# Shaping a minibinder against a HicA family toxin

The target is a HicA family toxin from a type II toxin-antitoxin system: MKLPLISGQKLLKILSFKGFVSVRQRGSHIQLKNANGILITVPIHKKRPVSIGVLHKILRDSELSRAEFIELCNNI

The starting design is an 81-residue minibinder: RDTWAELERLFFAREFAAMRRLLRREGTAADRRRLRRLARAARQIIEAGDEDLAIIGFFFYYNFLRQFMRRYRARLRRRLQ

Here is the predicted structure of the unmutated complex.
């Protein structure tokens, strides 16, 4: 199953549904943290999607499975 | 074009008004104060015209409403047990 490219806005929405809370903003980057203390940083650019490399890293670091991610893309 | 309304549609779809109403009714005074501060901060960034930062500022506001909703739903579940 291929990993869909999505906007930073959509990625933030998905991470929020998975319990990630905004911590701080630094330039066009936002830092998020979940209840387990996992800390991730998401680059935000209105005019382009999150790059596939960055998306892979965020999913790995956030411990969000590919299946969970795709389900949320389709449902929110 | 109203940037606030566009961000509302992107993040909330149709649930936004209901979540705000619930926080205003069931939230603490501190919750209501924080919601106002976050909305004001997001509107200031939007007014300044930085599209990337506007998304981030609006997300802080959105994320706070989502966290309130989680706390509220958890509270209701405990009461029903």
């Amino acid at each position: 199953m291929k990993l869909p490219l999505i906007s930073g806005q959509k990625l933030l929405k998905i991470l929020s549904f998975k319990g990630f809370v905004s911590v701080r903003q630094r330039g066009s980057h936002i830092q998020l943290k979940n209840a387990n203390g996992i800390l991730i940083t998401v680059p935000i650019h209105k005019k382009r999607p999150v790059s596939i490399g960055v998306l892979h890293k965020i999913l790995r670091d956030s411990e969000l499975s590919r299946a969970e991610f795709i389900e949320l893309c389709n449902n929110i | 074009r109203d940037t606030w309304a566009e961000l509302e549609r992107l993040f909330f779809a149709r649930e936004f008004a209901a979540m705000r109403r619930l926080l205003r009714r069931e939230g603490t005074a501190a919750d209501r104060r924080r919601l106002r501060r976050l909305a004001r901060a997001a509107r200031q960034i939007i007014e300044a015209g930085d599209e990337d930062l506007a998304i981030i500022g609006f997300f802080f506001y959105y994320n706070f409403l989502r966290q309130f909703m989680r706390r509220y739903r958890a509270r209701l579940r405990r009461r029903l047990q």

The site on the target spans a helix (Gln9, Leu12, Lys13, Ser16, Phe17), strands (Val21 to Gln25, His29, Ile30, Leu32) and loops, including Ile44 to Lys47. The binder faces it mainly with helix 4, which holds positions 51 to 70, and with part of helix 1. All structures and outcomes described here are computed predictions, not laboratory measurements.

## 1. Glu51Ala and Phe59Gln

In binder helix 4, Glu51 rests against target Lys46, and Phe59 sits among target Leu12, Ser16, Ser22, Ile30 and Leu32. What happens with alanine at 51 and glutamine at 59?

The variant ranks far worse than the start and has no reliable bound pose. A polar amide probably suits the hydrophobic patch around position 59 poorly, though either replacement could contribute.

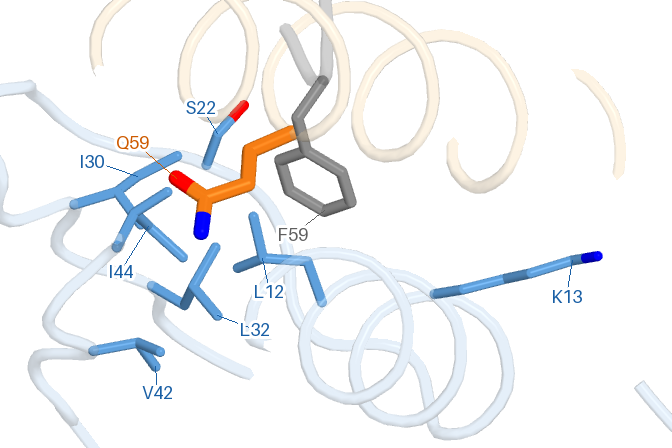
Phe59Gln laid onto the earlier design's pose near target Leu12, Ile30 and Leu32, with the old side chain gray, the new one orange and target residues blue. The close-ups each come from a single predicted structure, whose polar contacts are dashed; the description keeps to bonds found in a majority of the models.

## 2. Ile55Ala and Phe60Gln

Binder Ile55 touches target Gln9, Ile44 and Lys46, while Phe60 covers target Ser22, Val23, Arg24 and Ile30. How do alanine and glutamine fare in their places?

The modelled interaction gets much weaker, and the binder cannot be placed with confidence. Removing hydrophobic surface at both positions may be too costly, but the effects cannot be separated.

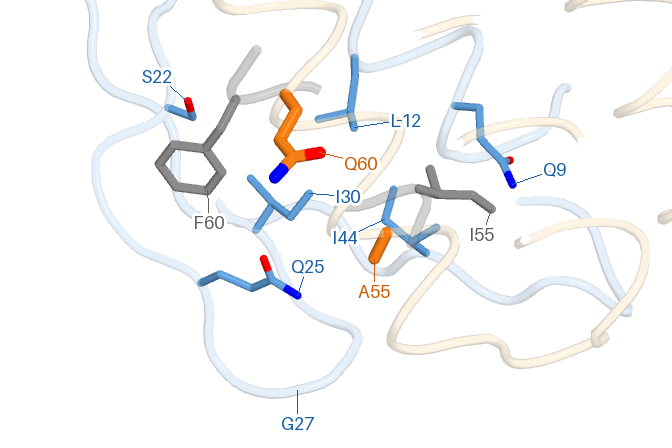
Ile55Ala and Phe60Gln near target Gln9, Ser22, Ile30 and Ile44.

## 3. Phe12Tyr and Ile56Tyr

Phe12, in a binder loop, has no steady target contact, whereas Ile56 nestles against target Gln25, Ser28, Ile30 and Ile44. What does tyrosine at both positions do?

This pair comes out far behind in the prediction, with no dependable pose. Crowding at position 56 is a plausible cause, since tyrosine is much longer than isoleucine, but neither replacement is tested alone.

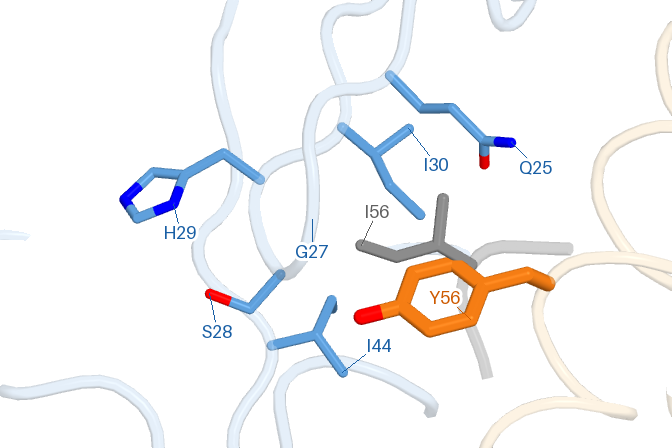
Ile56Tyr near target Gln25, Ser28, Ile30 and Ile44.

## 4. Glu51Asp and Phe60Met

Binder Glu51 meets target Lys46, and Phe60 lies across the target strands. How do a shorter acid and a flexible methionine compare?

The variant ranks worse. Asp51 forms a salt bridge with target Lys46, but binder Glu6 loses its own, and Met60 only grazes target Ser22, Gln25 and Ile30. One salt bridge seems merely to replace another while packing on the strands loosens.

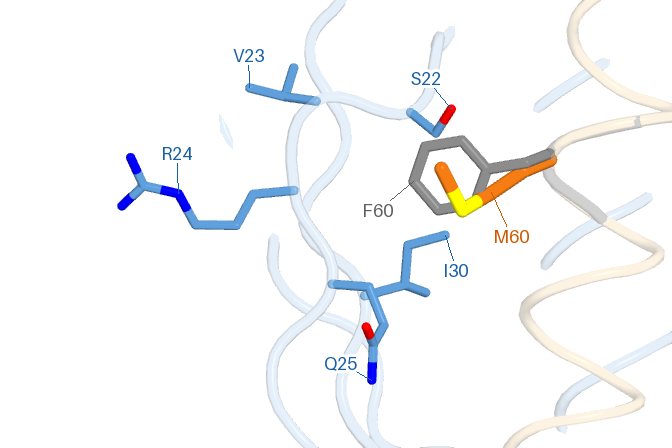
Phe60Met beside target Ser22 to Gln25 and Ile30.

## 5. Phe60Gln and Arg70Gln

Binder Phe60 covers the target strands, and Arg70 hydrogen-bonds to the backbone of target Ser16. What if both become glutamine?

The change is predicted to diminish binding sharply, leaving no trustworthy pose. Both variants containing Phe60Gln fare badly, which casts suspicion on it, although each carries a second replacement.

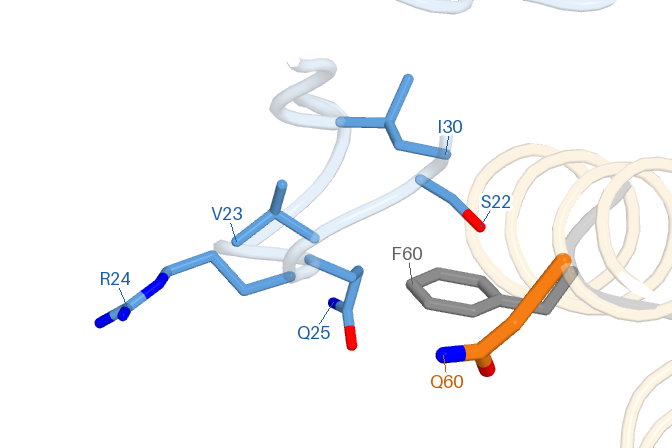
Phe60Gln laid onto the earlier design's pose, beside target Ser22 to Gln25 and Ile30.

## 6. Leu10Glu and Arg66Val

Leu10 in binder helix 1 brushes target Gln9 and Lys13, and Arg66 leans on target Phe17. What follows from glutamate at 10 and valine at 66?

The variant underperforms badly in silico, and its placement is uncertain. A charge at position 10 might disturb the packing of helix 1, but the contacts do not settle the cause.

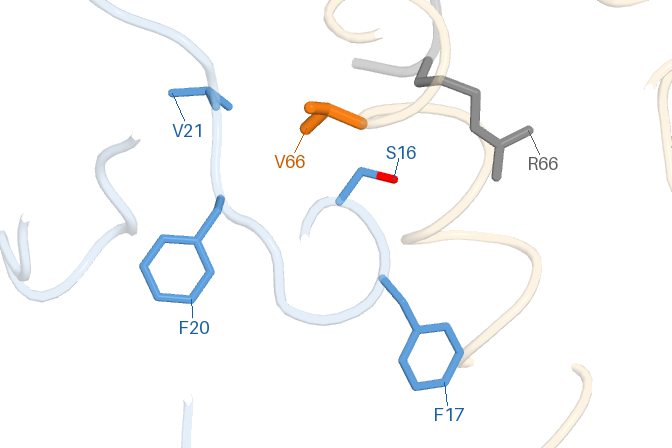
Arg66Val near target Ser16, Phe17, Phe20 and Val21.

## 7. Gln67Glu

Binder Gln67 lies against target Val21. Does it matter if its amide becomes an acid of nearly the same shape?

It ranks far worse, and no convincing complex emerges. With size almost unchanged, the likely cause is chemical: glutamate cannot donate hydrogen bonds, and its charge is costly to shield from water beside a valine.

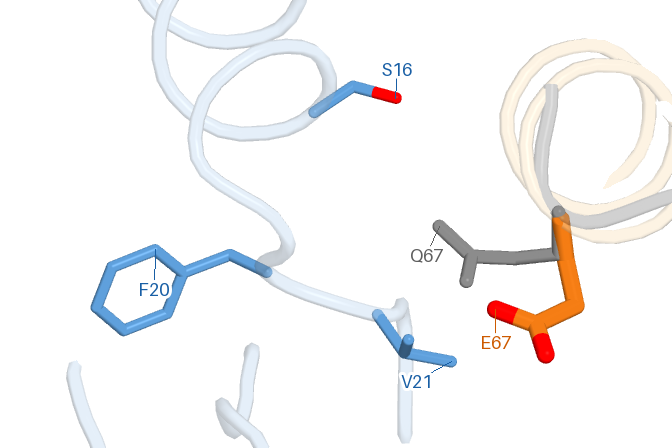
Gln67Glu laid onto the earlier design's pose, near target Ser16, Phe20 and Val21.

## 8. Arg66Val and Arg70Leu

Binder Arg66 touches target Phe17, and Arg70 bonds to the backbone of target Ser16. How do valine at 66 and leucine at 70 perform together?

The modelled interaction gets stronger, and this becomes the best design so far. Val66 contacts target Ser16 and Phe17, and Leu70 also meets Phe17. Elsewhere, binder Phe12 gains contact with target Lys13 and Ile76. Aliphatic side chains probably suit the target's Phe17 ring better than charged ones, and both replacements carry forward.

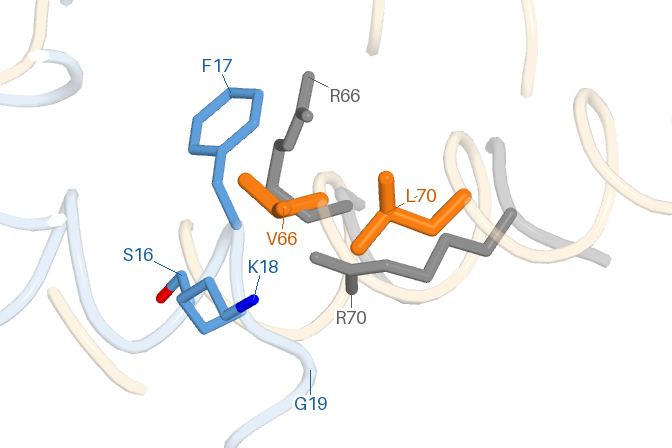
Arg66Val and Arg70Leu beside target Ser16 to Gly19.

## 9. Val66Ile

Binder Val66 now sits against target Ser16 and Phe17. What does the extra carbon of isoleucine do?

It is predicted to boost binding, so Ile66 is kept. It touches the same target residues, perhaps filling the space more fully. Binder contacts also shift farther away, where Phe11 reaches target Leu12 and Phe12 trades some packing for a backbone hydrogen bond to target Lys13.

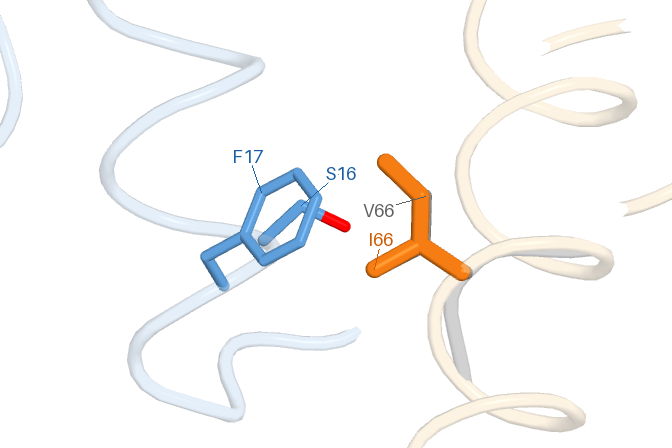
Val66Ile beside target Ser16 and Phe17.

## 10. Leu70Arg

Binder Leu70 rests on target Phe17. What happens when arginine returns to this position?

The variant falls far behind the best design so far in the prediction. Arg70 bonds to the backbone of target Phe17 and touches Gly19, but binder Met69 loses its contact with Phe17. The hydrogen bond apparently cannot make up for reduced nonpolar cover of the ring.

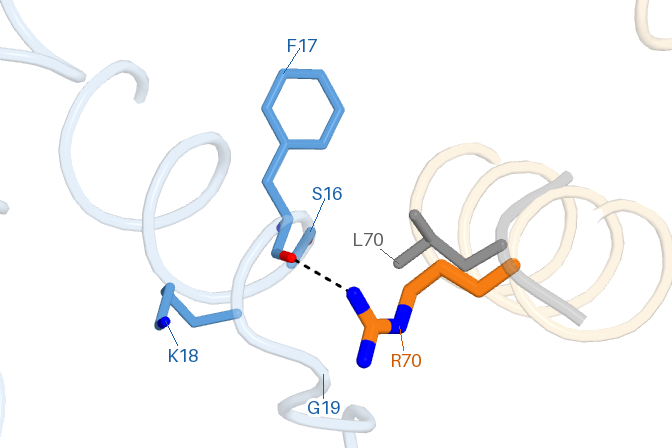
Leu70Arg beside target Ser16 to Gly19.

## 11. Leu70Phe

Binder Leu70 offers target Phe17 an aliphatic partner. How does an aromatic one compare?

Phenylalanine ranks far worse. It still touches target Phe17, but binder Met69 loses that contact and binder Tyr62 loses target Lys13. Hydrophobicity alone seems insufficient, and the larger, rigid ring may shift how helix 4 sits.

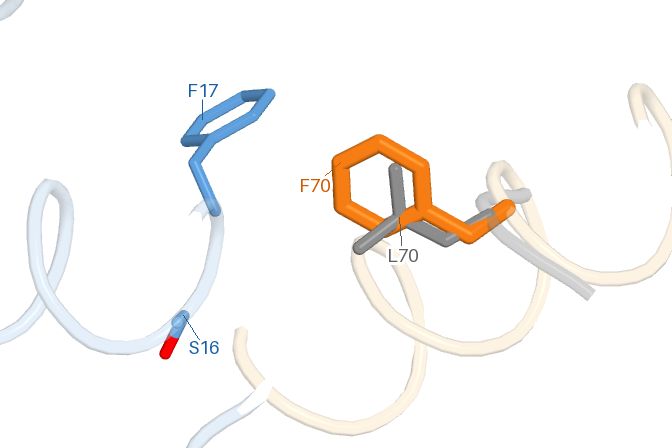
Leu70Phe beside target Ser16 and Phe17.

## 12. Asp52Ala and Leu70Phe

Binder Asp52 hydrogen-bonds to target His45 and the backbone of Lys46, while Leu70 meets target Phe17. What results from alanine at 52 with phenylalanine at 70?

Predicted binding drops steeply, with no reliable pose. Alanine cannot make the aspartate's side-chain hydrogen bonds, but Leu70Phe is already damaging alone, so the cost of Asp52Ala remains unknown.

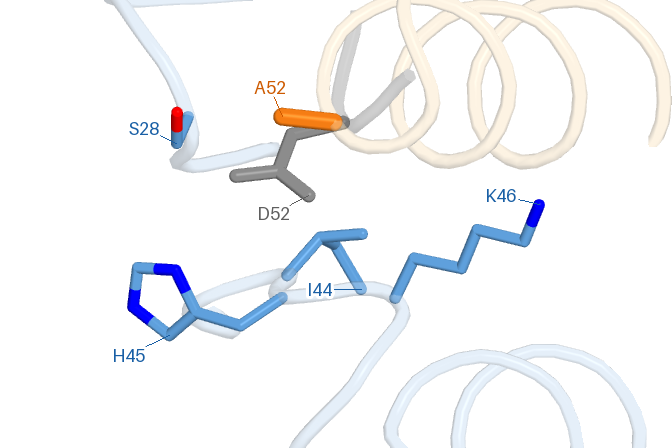
Asp52Ala laid onto the earlier design's pose, near target Ser28, Ile44, His45 and Lys46.

## 13. Glu51Asp and Asn63His

Binder Glu51 now has a salt bridge with target Lys46, and Asn63 hydrogen-bonds to target Ser16, Ser22 and the backbones of Phe20 and Ser22. How do aspartate and histidine fare?

They underperform by a wide margin in silico, leaving the pose unresolved. Histidine's ring may not fit the close network around position 63, though Glu51Asp could share the blame.

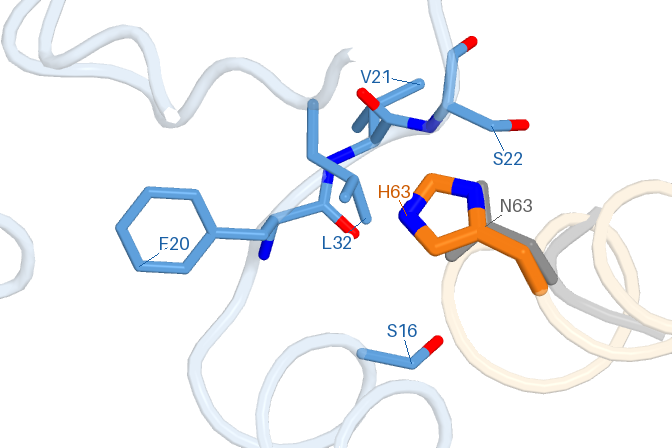
Asn63His laid onto the earlier design's pose, near target Ser16, Phe20 and Ser22.

## 14. Phe59Thr

Binder Phe59 contacts Leu12 and Ser16 on the target helix and Ser22, Ile30 and Leu32 on its strands. What does threonine do here?

The modelled interaction becomes far weaker, and the binder has no clear placement. This lone replacement points to a need for hydrophobic bulk, and threonine's low preference for helices may add to the cost.

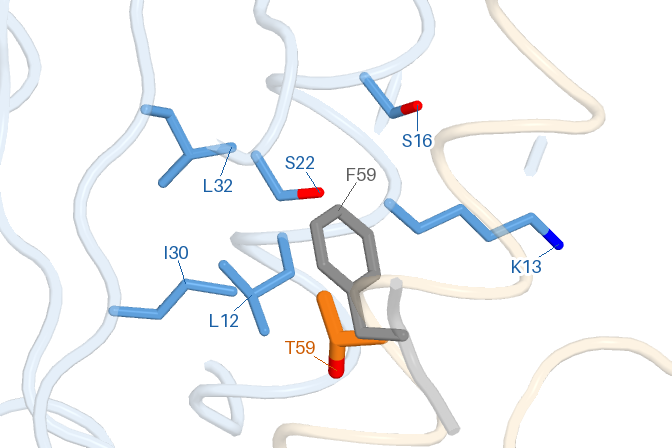
Phe59Thr laid onto the earlier design's pose, near target Leu12, Ile30 and Leu32.

## 15. Asp2Leu and Phe12Gly

In the binder's loops, Asp2 has no steady target contact, while Phe12 touches target Lys10 and bonds through its backbone to target Lys13. What do leucine at 2 and glycine at 12 bring?

The variant comes out ahead in the prediction, and both replacements carry forward. Leu2 lies against target Lys46, which loses its salt bridges to binder Glu6 and Glu51, and Gly12 only skims target Lys13. New nonpolar packing or a more relaxed loop could explain the gain, but neither replacement can be credited alone.

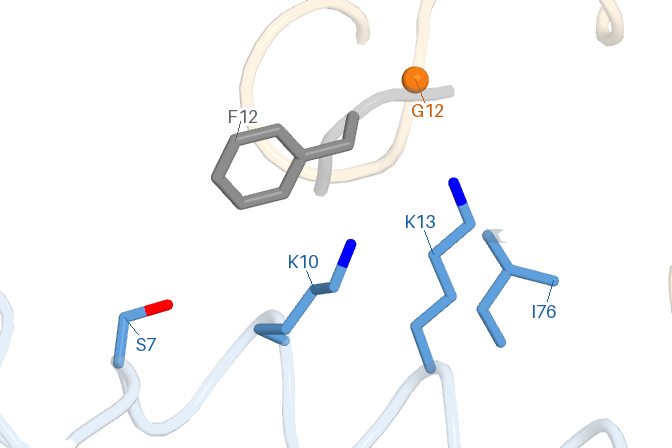
Phe12Gly near target Ser7, Lys10, Lys13 and Ile76.

## 16. Phe60Lys

Binder Phe60 spans target Ser22, Val23, Arg24 and Ile30. What happens with a charged lysine there?

The ranking is about the same, and Phe60 stays. Lys60 touches target Ile30 and Gln25 and hydrogen-bonds to Gln25. Its long carbon chain and polar tip seem to compensate for the missing ring.

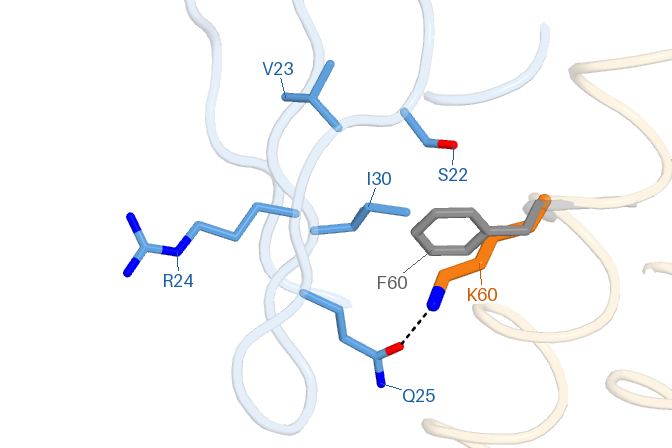
Phe60Lys beside target Ser22 to Gln25 and Ile30.

## 17. Phe60Met and Asn63Gln

Binder Phe60 lies on the target strands, and Asn63 bonds to target Ser16, Phe20 and Ser22. How do methionine and a longer amide compare?

This variant ranks worse. Gln63 keeps the hydrogen bonds and Met60 touches target Ser22 and Ile30, but binder Ile56 loses target Ile30, and binder Phe59 loses target Ser16 and Ser22. Either replacement may loosen the neighboring packing.

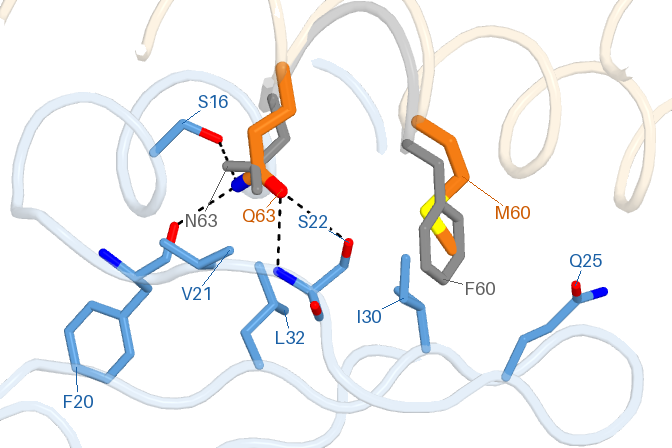
Phe60Met and Asn63Gln near target Ser16, Phe20, Ser22 and Ile30.

## 18. Tyr62Asn

Binder Tyr62 lies along target Lys13. What is the effect of a small, polar asparagine?

It is predicted to diminish binding greatly, and no dependable pose remains. Asparagine is probably too short to cover the lysine's carbon chain, and it may also destabilize helix 4.

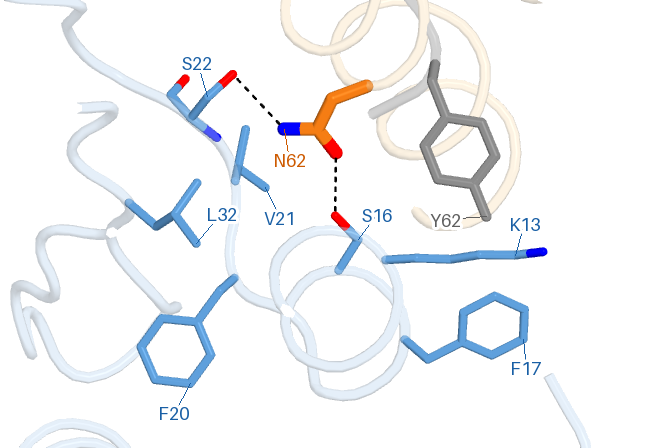
Tyr62Asn near target Lys13, Ser16 and Phe17.

## 19. Phe11Met and Leu70Glu

Phe11 in binder helix 1 touches target Gln9 and makes a backbone hydrogen bond to target Lys13, while Leu70 meets target Phe17. What happens with methionine at 11 and glutamate at 70?

The pair ranks far worse, with no credible pose, and is not kept. A charge beside target Phe17 is a likely cause, in line with Leu70Arg, though losing the ring at position 11 may also matter.

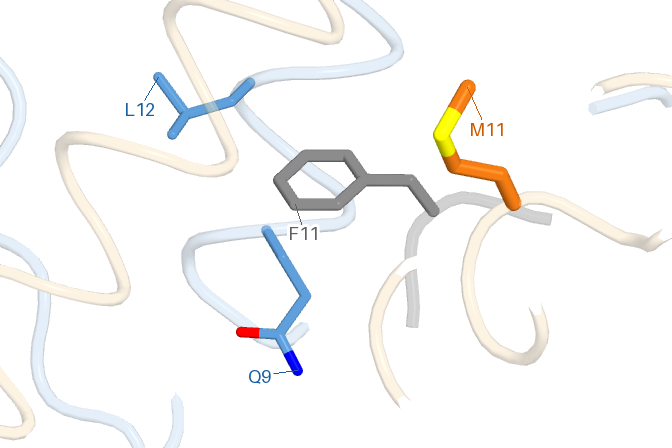
Phe11Met laid onto the earlier design's pose, near target Gln9 and Leu12.

## The resulting design

The best design overall is variant 15, which differs from the start by Asp2Leu, Phe12Gly, Arg66Ile and Arg70Leu. It ranks far better than the start, and its interface is predicted with confidence.

Its sequence is: RLTWAELERLFGAREFAAMRRLLRREGTAADRRRLRRLARAARQIIEAGDEDLAIIGFFFYYNFLIQFMLRYRARLRRRLQ

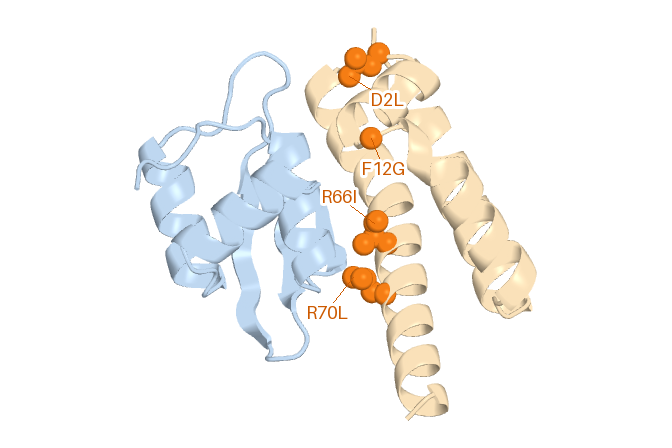
The whole final complex, with the target pale blue, the binder pale orange and the side chains that differ from the start as orange spheres.

## What this target wants from a binder

The predictions favor an interface carried by binder helix 4. Single replacements support a large hydrophobic residue at 59 against target Leu12, Ile30 and Leu32, tyrosine at 62 along target Lys13, and a neutral amide at 67 beside target Val21. Around target Phe17, they favor medium-sized aliphatic side chains, with isoleucine at 66 and leucine at 70.

Paired replacements suggest, less firmly, keeping binder Ile55 and Ile56 against target Ile44, Asp52 bonded to target His45 and Lys46, and Asn63 between target Ser16 and Ser22. Binder Leu2 and Gly12 are favored together. Position 60 accepts phenylalanine or lysine, while variants carrying glutamine or methionine there, always with another replacement, fall behind.

The predictions argue against a charge or an aromatic ring at 70, an acid at 67, and small polar residues at 59 or 62. Overall, they tend to favor closely fitted nonpolar packing over an added salt bridge.